Designing a minibinder against an OsmC family protein

The starting design was a 69-residue helical minibinder that rested its second and third helices against an OsmC family protein from Cellulophaga.

Target sequence: MNYSSAATAISRQGATIKIKQSTVAFGITAATATTLPNPAELFLGSLSACMLKNVERFSLLMDFTYTTAAITIEATRLEKPPRIDEIQYLLKIHSKDEHLNLSLLKKNIEKYGTIYNTVKEVCSITGVIEIVTE

Starting binder sequence: QDEEELRELIREAYRELGYKYGDDDDNEALYDIGYDEYQRVLEGELDLEEFKRKFRRALKLFFDEYRRQ

Structure prediction before any mutation:
């Protein structure tokens, strides 16, 4: 399987990523630094998406139900050279399923994510998965 | 003992669905899922025939998704 992505930028203005029928605006100027995502934030967003997709995948494989899953991810910018490290996540899964095995789900999400596996080759990733009952 | 019984149930499901049983990471995931559910069988919380149906479903979903990846 091959992946593809396209992006364009207009000097001193704006930029977009286009993947299939979806577009993502992102910031390339100081004027948009507080309102549009930067590349590091997009990187963390892709990891977030990887993990949420695997919550859905393993909900089917492990046969558990959930209503929503929400994740926040934070990371540290290091210097010399500038790079991302020390990634920390908090994943909240809204579920009343008494048989949801949280430790197994965590193991699966941290083992079978393509982006997760790629990132962990160069970054530390730690996190917590919590069940939230409604 | 219980682990060997579980592994035999897993091999049987592979054979019945026509998947090749291997020693890769895919087998580890399916073993872990089966192990978790099989503990419920041993505790009397899940019927063995229902375990078999659930595991065959998980197997089919895993390999159908894997082949599309």
């Amino acid at each position: 399987m091959n992946y593809s992505s396209a992006a364009t930028a207009i000097s001193r203005q704006g930029a977009t990523i286009k993947i299939k029928q979806s577009t993502v605006a992102f910031g390339i100027t100081a004027a948009t630094a507080t309102t549009l995502p930067n590349p590091a934030e997009l990187f963390l967003g892709s990891l977030s998406a990887c993990m949420l997709k695997n919550v859905e995948r393993f909900s089917l494989l492990m046969d558990f139900t959930y209503t929503t899953a929400a994740i926040t991810i934070e990371a540290t910018r290091l210097e010399k050279p500038p790079r991302i490290d020390e990634i920390q996540y908090l994943l909240k899964i809204h579920s009343k399923d008494e048989h949801l095995n949280l430790s197994l789900l965590k193991k699966n999400i941290e083992k079978y994510g393509t982006i997760y596996n790629t990132v962990k080759e160069v970054c530390s990733i730690t996190g917590v998965i919590e069940i939230v009952t409604e | 003992q219980d682990e060997e019984e579980l592994r035999e149930l897993i091999r049987e499901a592979y054979r019945e669905l026509g998947y090749k049983y291997g020693d890769d990471d895919d087998n580890e995931a399916l073993y872990d899922i089966g192990y978790d559910e099989y503990q419920r069988v041993l505790e009397g919380e899940l019927d063995l025939e229902e375990f078999k149906r659930k595991f065959r479903r998980a197997l089919k979903l895993f390999f159908d998704e894997y082949r599309r990846q």

On binder helix 2, Glu28 and Asp32 paired with the target's Lys107 and Lys111, Asp36 hydrogen-bonded to target Asn101, and Ala29 lay against target Tyr112. Binder Ile33 and the nonpolar face of helix 3 covered a hydrophobic patch formed by target Leu60, Leu61 and Met62, with binder Lys54 and Arg57 pairing with target Asp63 at its edge.

Every structure and outcome here was computed by a model, and none was measured in an experiment. Each variant was built on the best design so far and compared with it.

The first variant, E28K in helix 2 with K54I in helix 3, was predicted to bind more weakly. It gave up the salt bridges from Glu28 to target Lys107 and Lys111 and from Lys54 to target Asp63. The model could not place it reliably, so the cost of each replacement was unclear.

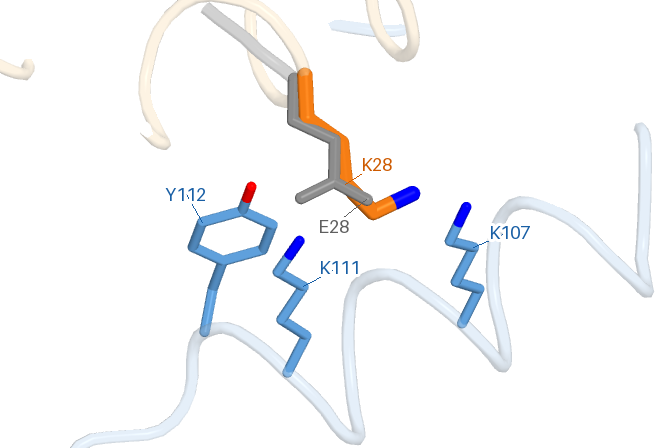
E28K laid onto the earlier pose near target Lys107, Lys111 and Tyr112, with the old side chain gray, the new one orange and target residues blue. Throughout, dashed lines are the polar contacts of just the one model drawn; the text follows the consensus of the predictions, so the two can differ.

D32H and D36L, a turn apart on helix 2, were predicted to be deleterious. Asp32 had paired with target Lys107, and Asp36 had hydrogen-bonded to target Asn101. No dependable pose emerged, but histidine lacks the negative charge and leucine cannot make that bond.

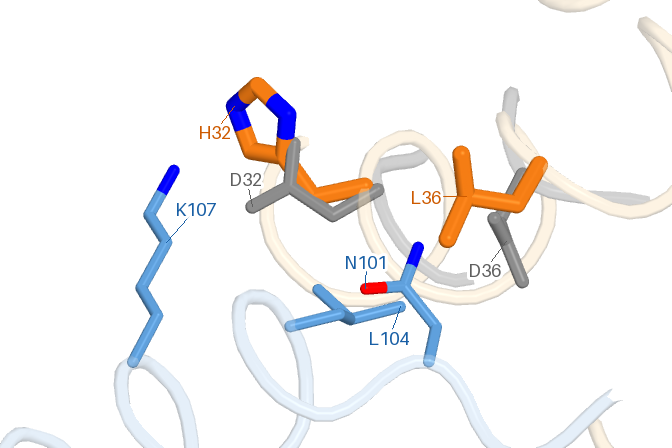
D32H and D36L laid onto the earlier pose, with target Asn101, Leu104 and Lys107.

With A29M in helix 2 and K52R in helix 3, the binder was predicted to bind much more tightly. Ala29 had reached only target Tyr112, whereas Met29 packed against both it and target Phe58. A long, flexible, nonpolar side chain suits such aromatic neighbors. Position 52 made no lasting contact either way, so methionine was the likelier cause, though it was not tested alone. Both replacements were kept.

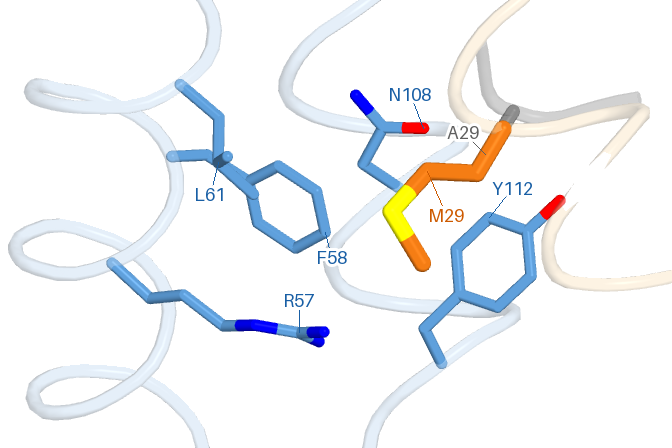
A29M among target Phe58, Leu61 and Tyr112.

E28I with D32W left the binder far less likely to bind, by the model, and its placement became uncertain. These replacements removed both helix 2 acids paired with target Lys107 and Lys111. Tryptophan may also have been too bulky where Asp32 had fitted against target Leu104.

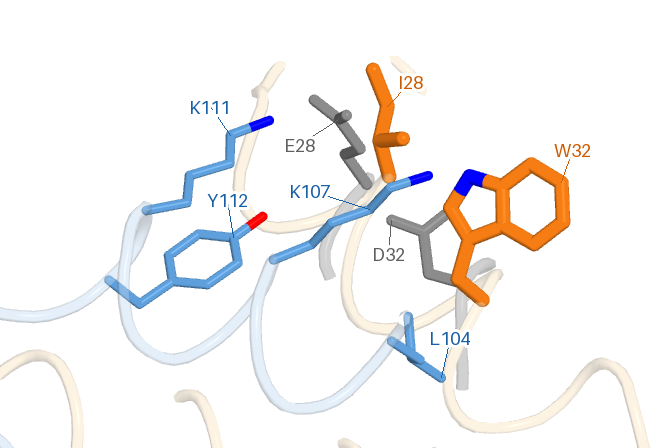
D32W and E28I near target Leu104, Lys107 and Lys111.

The combination D25M, M29Q, I33V and K54N was predicted to be strongly deleterious. On helix 2, it changed Asp25 beside target Tyr112, put a polar amide in place of Met29, and shortened Ile33 over the hydrophobic patch. On helix 3, it removed the charge facing target Asp63. Without a trustworthy pose, the blame could not be divided.

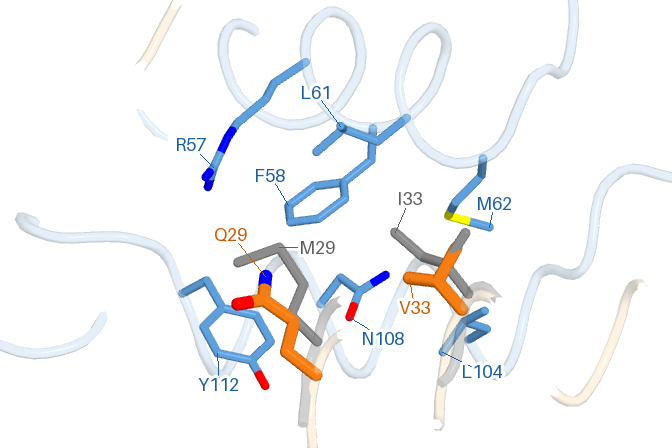
M29Q and I33V laid onto the earlier pose, near target Phe58, Leu61, Met62 and Tyr112.

Much weaker binding was predicted for D25L with L61T. Leu25, on helix 2, kept the backbone hydrogen bond to target Tyr112 and added packing there and on target Lys111. On helix 3, Thr61 touched target Leu61 instead of Leu60, and binder Arg57 lost its bond to the target Leu60 backbone. A small polar residue may cover this patch poorly, and the loss of an acid near the target's lysines may also have counted.

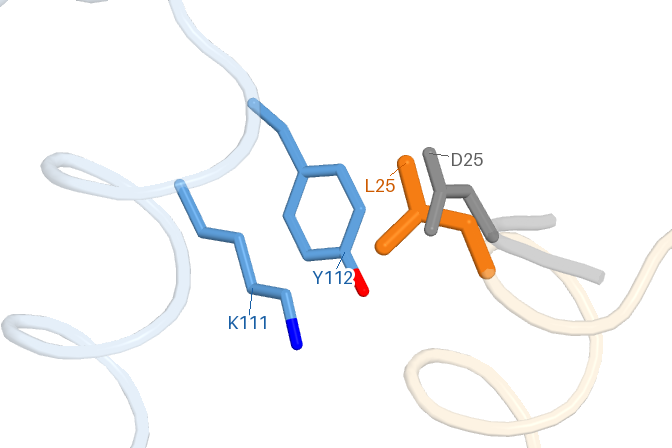
D25L beside target Lys111 and Tyr112.

D24S, E37L, E45A and Y66F together were predicted to be beneficial. Position 24 stayed clear of the target, while Leu37 in helix 2 and Ala45 in the following loop only grazed it. On helix 3, Phe66 packed against target Arg57, where tyrosine had made no stable contact. Binder Arg40 also gained a salt bridge to target Asp63 and hydrogen bonds to the backbone there and at Met62. Removing nearby acids may have freed this arginine, but no replacement could be credited alone. All four were carried forward.

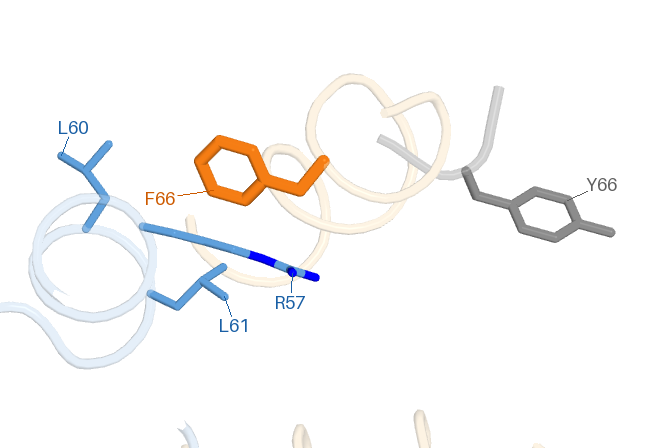
Y66F near target Arg57, Leu60 and Leu61, with the old binder laid onto the new pose.

Four aromatic replacements, E28Y, R57F, A58W and Q69Y, made binding far less likely in the model, which found no reliable pose. Binder Ala58, on helix 3, had sat against target Leu61, possibly leaving no room for tryptophan. The terminal Gln69, which had hydrogen-bonded to target Lys53, was also gone, as was the charge at position 28.

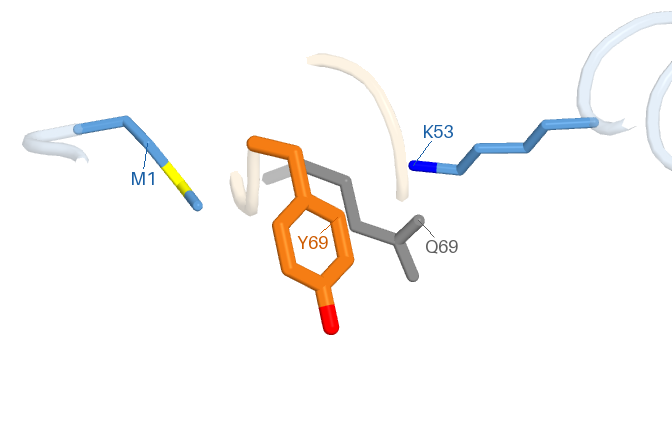
Q69Y near target Met1 and Lys53.

E28Y with L37M, both on helix 2, was predicted to be neutral. Tyr28 lost both salt bridges and made no lasting contact, while Met37 packed on target Met62, which leucine had only brushed. Binder Asp26 also gained hydrogen bonds to target Tyr112. Either the bridges mattered little or these gains offset them. Neither replacement was kept.

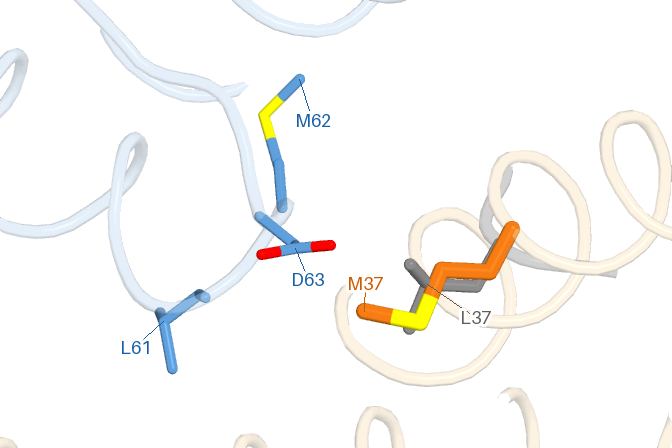
L37M near target Leu61, Met62 and Asp63.

For I33M and Q69E, the model predicted much weaker binding. Met33 touched the same target residues as isoleucine had (Phe58, Leu61 and Met62), and Glu69 at the binder's end formed a salt bridge with target Lys53. Binder Leu61 did lose its packing on target Leu60, but the contacts hardly explained so large a drop.

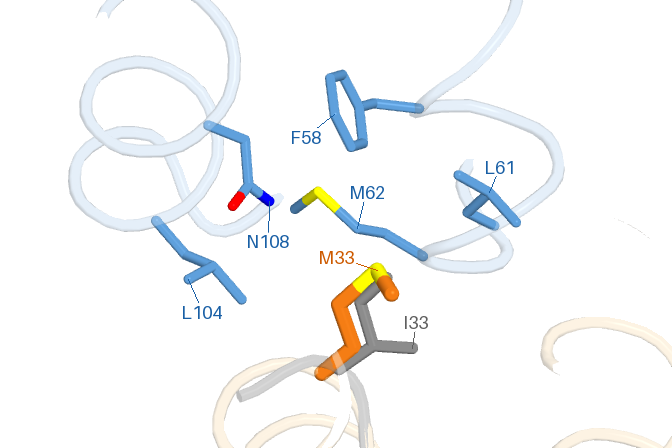
I33M among target Phe58, Leu61 and Met62.

A variant carrying D25I, E28M, R40T and F66W was predicted to bind far more weakly. Ile25 packed on target Lys111 and Tyr112, and Trp66 spread across target Arg57, Leu60 and Leu61. However, Met28 made no salt bridges, and the short Thr40 lost all of arginine's contacts with target Met62, Asp63 and His99. The added nonpolar contact apparently could not make up for the polar losses.

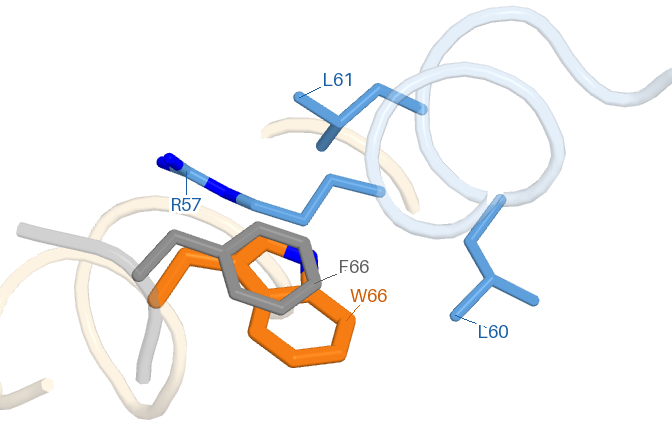
F66W against target Arg57, Leu60 and Leu61.

E28I, L37E, L61F and F66Y also came out as strongly deleterious in the prediction. On helix 3, Phe61 and Tyr66 each added packing on target Leu61. On helix 2, Ile28 lost the salt bridges, Glu37 made no lasting contact, and Arg40 traded its bonds with target Met62 and Asp63 for bonds with His99. Restoring the acid at 37 may have diverted the arginine.

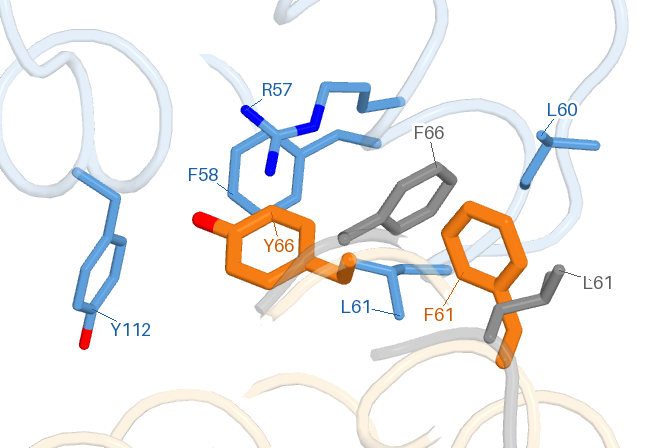
F66Y and L61F near target Arg57, Leu60 and Leu61.

Y38F in helix 2 and F62W in helix 3 were predicted to tighten binding. Position 38 had no stable target contact in either form. Phe62 had merely brushed target Leu61, but the larger Trp62 packed on both Leu61 and Tyr112, plausibly filling the space between them. Binder Asp25 also gained a salt bridge to target Lys111, although Gln69 lost its bond to target Lys53. This variant became the best design so far.

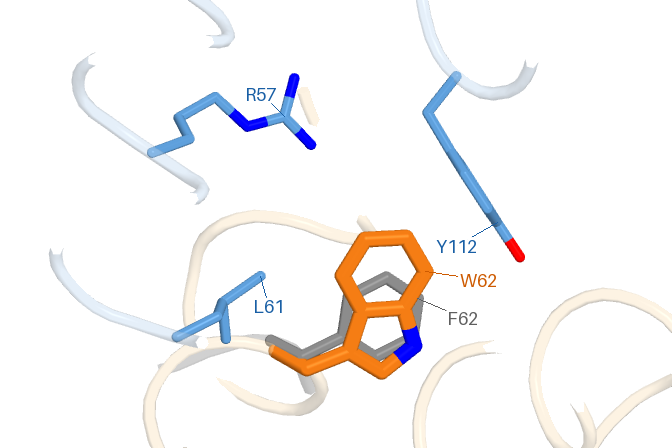
F62W with target Arg57, Leu61 and Tyr112.

By the model, D36S with R40M was much less likely to bind. Ser36 kept the hydrogen bond to target Asn101 but lost the packing on it and on target Leu104. Met40 still lay against target His99, yet could not reproduce arginine's bonds to target Met62 and Asp63. Both losses probably loosened this end of helix 2.

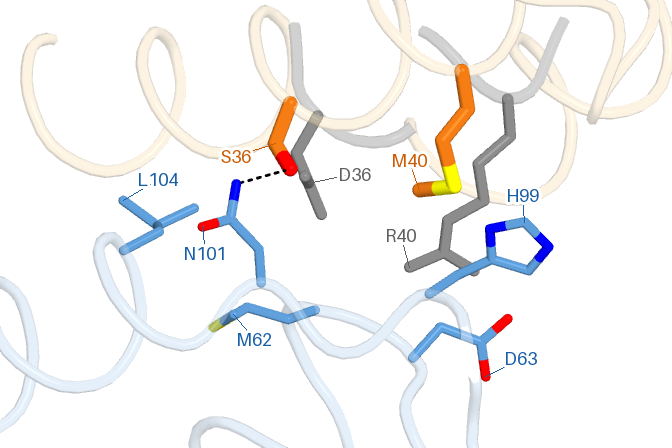
D36S and R40M near target Met62, Asp63, His99, Asn101 and Leu104.

Restoring two starting residues with S24D and R52K left predicted binding about the same. Neither position, on helix 2 and helix 3 respectively, held a target contact before or after. This suggested that the earlier gains had come from the replacements made alongside them. The best design so far was unchanged.

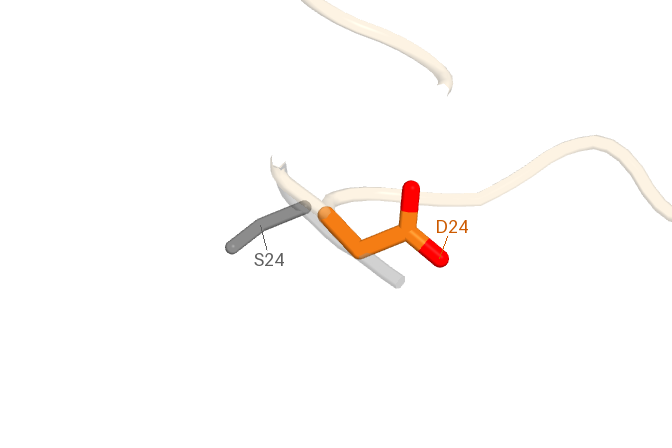
S24D, with no target residue close enough to be drawn.

D36V, R57S, F66I and R68K brought a large drop in predicted binding. Val36 kept its packing but could not hydrogen-bond to target Asn101. On helix 3, Ile66 lacked the bond to the target Arg57 backbone, and Ser57 and Lys68 lost faint contacts. Binder Ile33 also slipped off target Met62, so several losses may have added up.

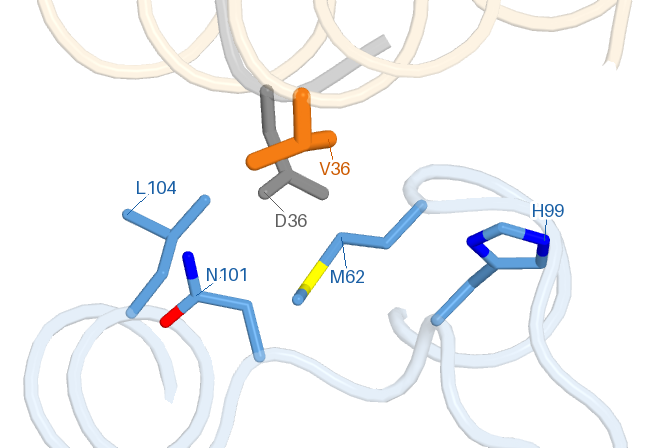
D36V near target Asn101 and Leu104.

E28K with F66Y made little difference to predicted binding and was not kept. Lys28 put a positive charge near target Lys107 in place of two salt bridges, and Tyr66 packed on target Arg57 and Leu61 much as phenylalanine had. Tolerance of a charge reversal suggested that this design depended little on Glu28.

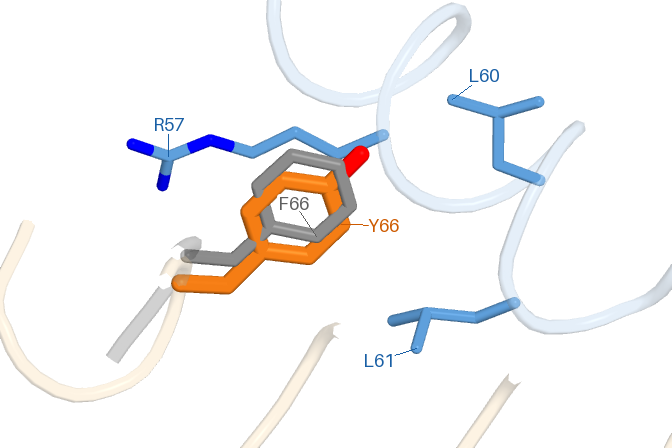
F66Y near target Arg57, Leu60 and Leu61.

Shortening two helix 2 side chains with M29T and I33V was predicted to weaken binding. Thr29 hydrogen-bonded to target Lys111 and Tyr112 but no longer reached target Phe58. Val33 kept only target Met62, losing Phe58 and Leu61. The new polar bonds seemed a poor exchange for that hydrophobic packing.

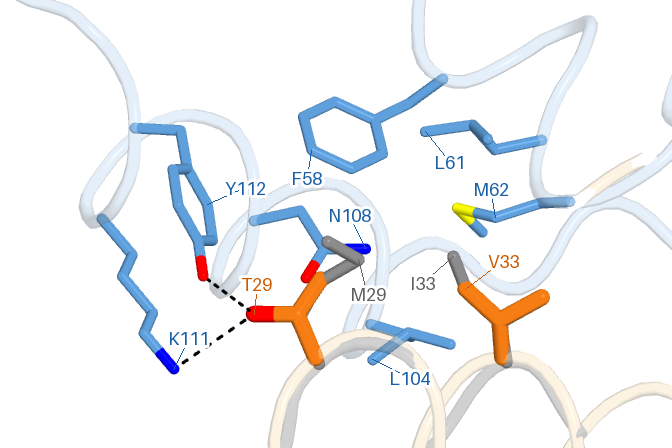
M29T and I33V near target Phe58, Leu61, Met62, Lys111 and Tyr112.

E28L with K54L was neutral in the prediction. Leu28 only grazed target Lys107, and Leu54 on helix 3 still packed on target Asp63 without the salt bridge. Those charge pairs appeared dispensable here, perhaps because binder Asp25, Asp32 and Arg40 could serve the same target residues. Neither replacement was adopted.

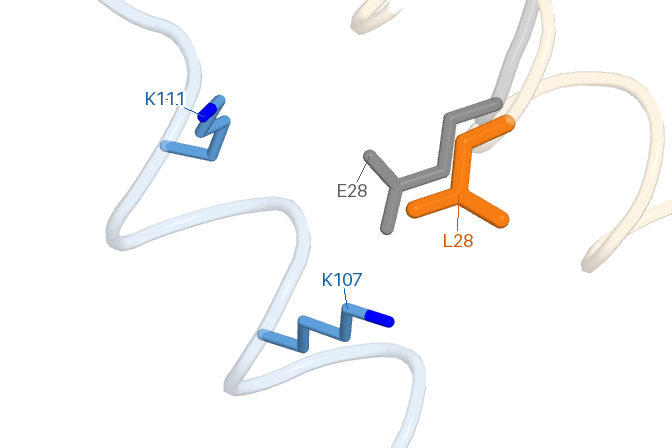
E28L near target Lys107 and Lys111.

The best design overall was the one completed by Y38F and F62W, which also carried D24S, A29M, E37L, E45A, K52R and Y66F. It had a confidently modelled interface and was predicted to bind much more tightly than the starting design.

Final binder sequence: QDEEELRELIREAYRELGYKYGDSDDNEMLYDIGYDLFQRVLEGALDLEEFRRKFRRALKLWFDEFRRQ

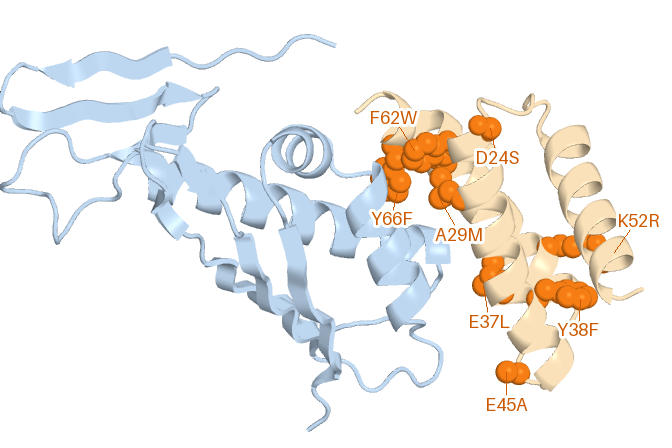
The final complex, with the target pale blue, the binder pale orange and side chains that differ from the start as orange spheres.

Against this target, the predictions favor a well-filled hydrophobic center. Binder Met29 and Ile33 cover target Phe58 and its neighbors, Trp62 spans target Leu61 and Tyr112, and Ala58 and Leu61 lie on target Leu61 and Leu60. Phenylalanine or tyrosine at 66 packs on target Arg57.

Around that center, they favor Asp25 and Asp32 facing target Lys111 and Lys107, Asp36 bonding to target Asn101, and Arg40 reaching target Asp63 and the adjacent backbone. Binder positions 24, 28, 52 and 54 look more forgiving in the improved designs. The changes to avoid are shorter or polar residues at 29, 33 and 61, an acid at 37, and trading the favored charged residues for nonpolar ones, even when packing increases. Because every variant combined replacements, these preferences are inferences from the pattern as a whole.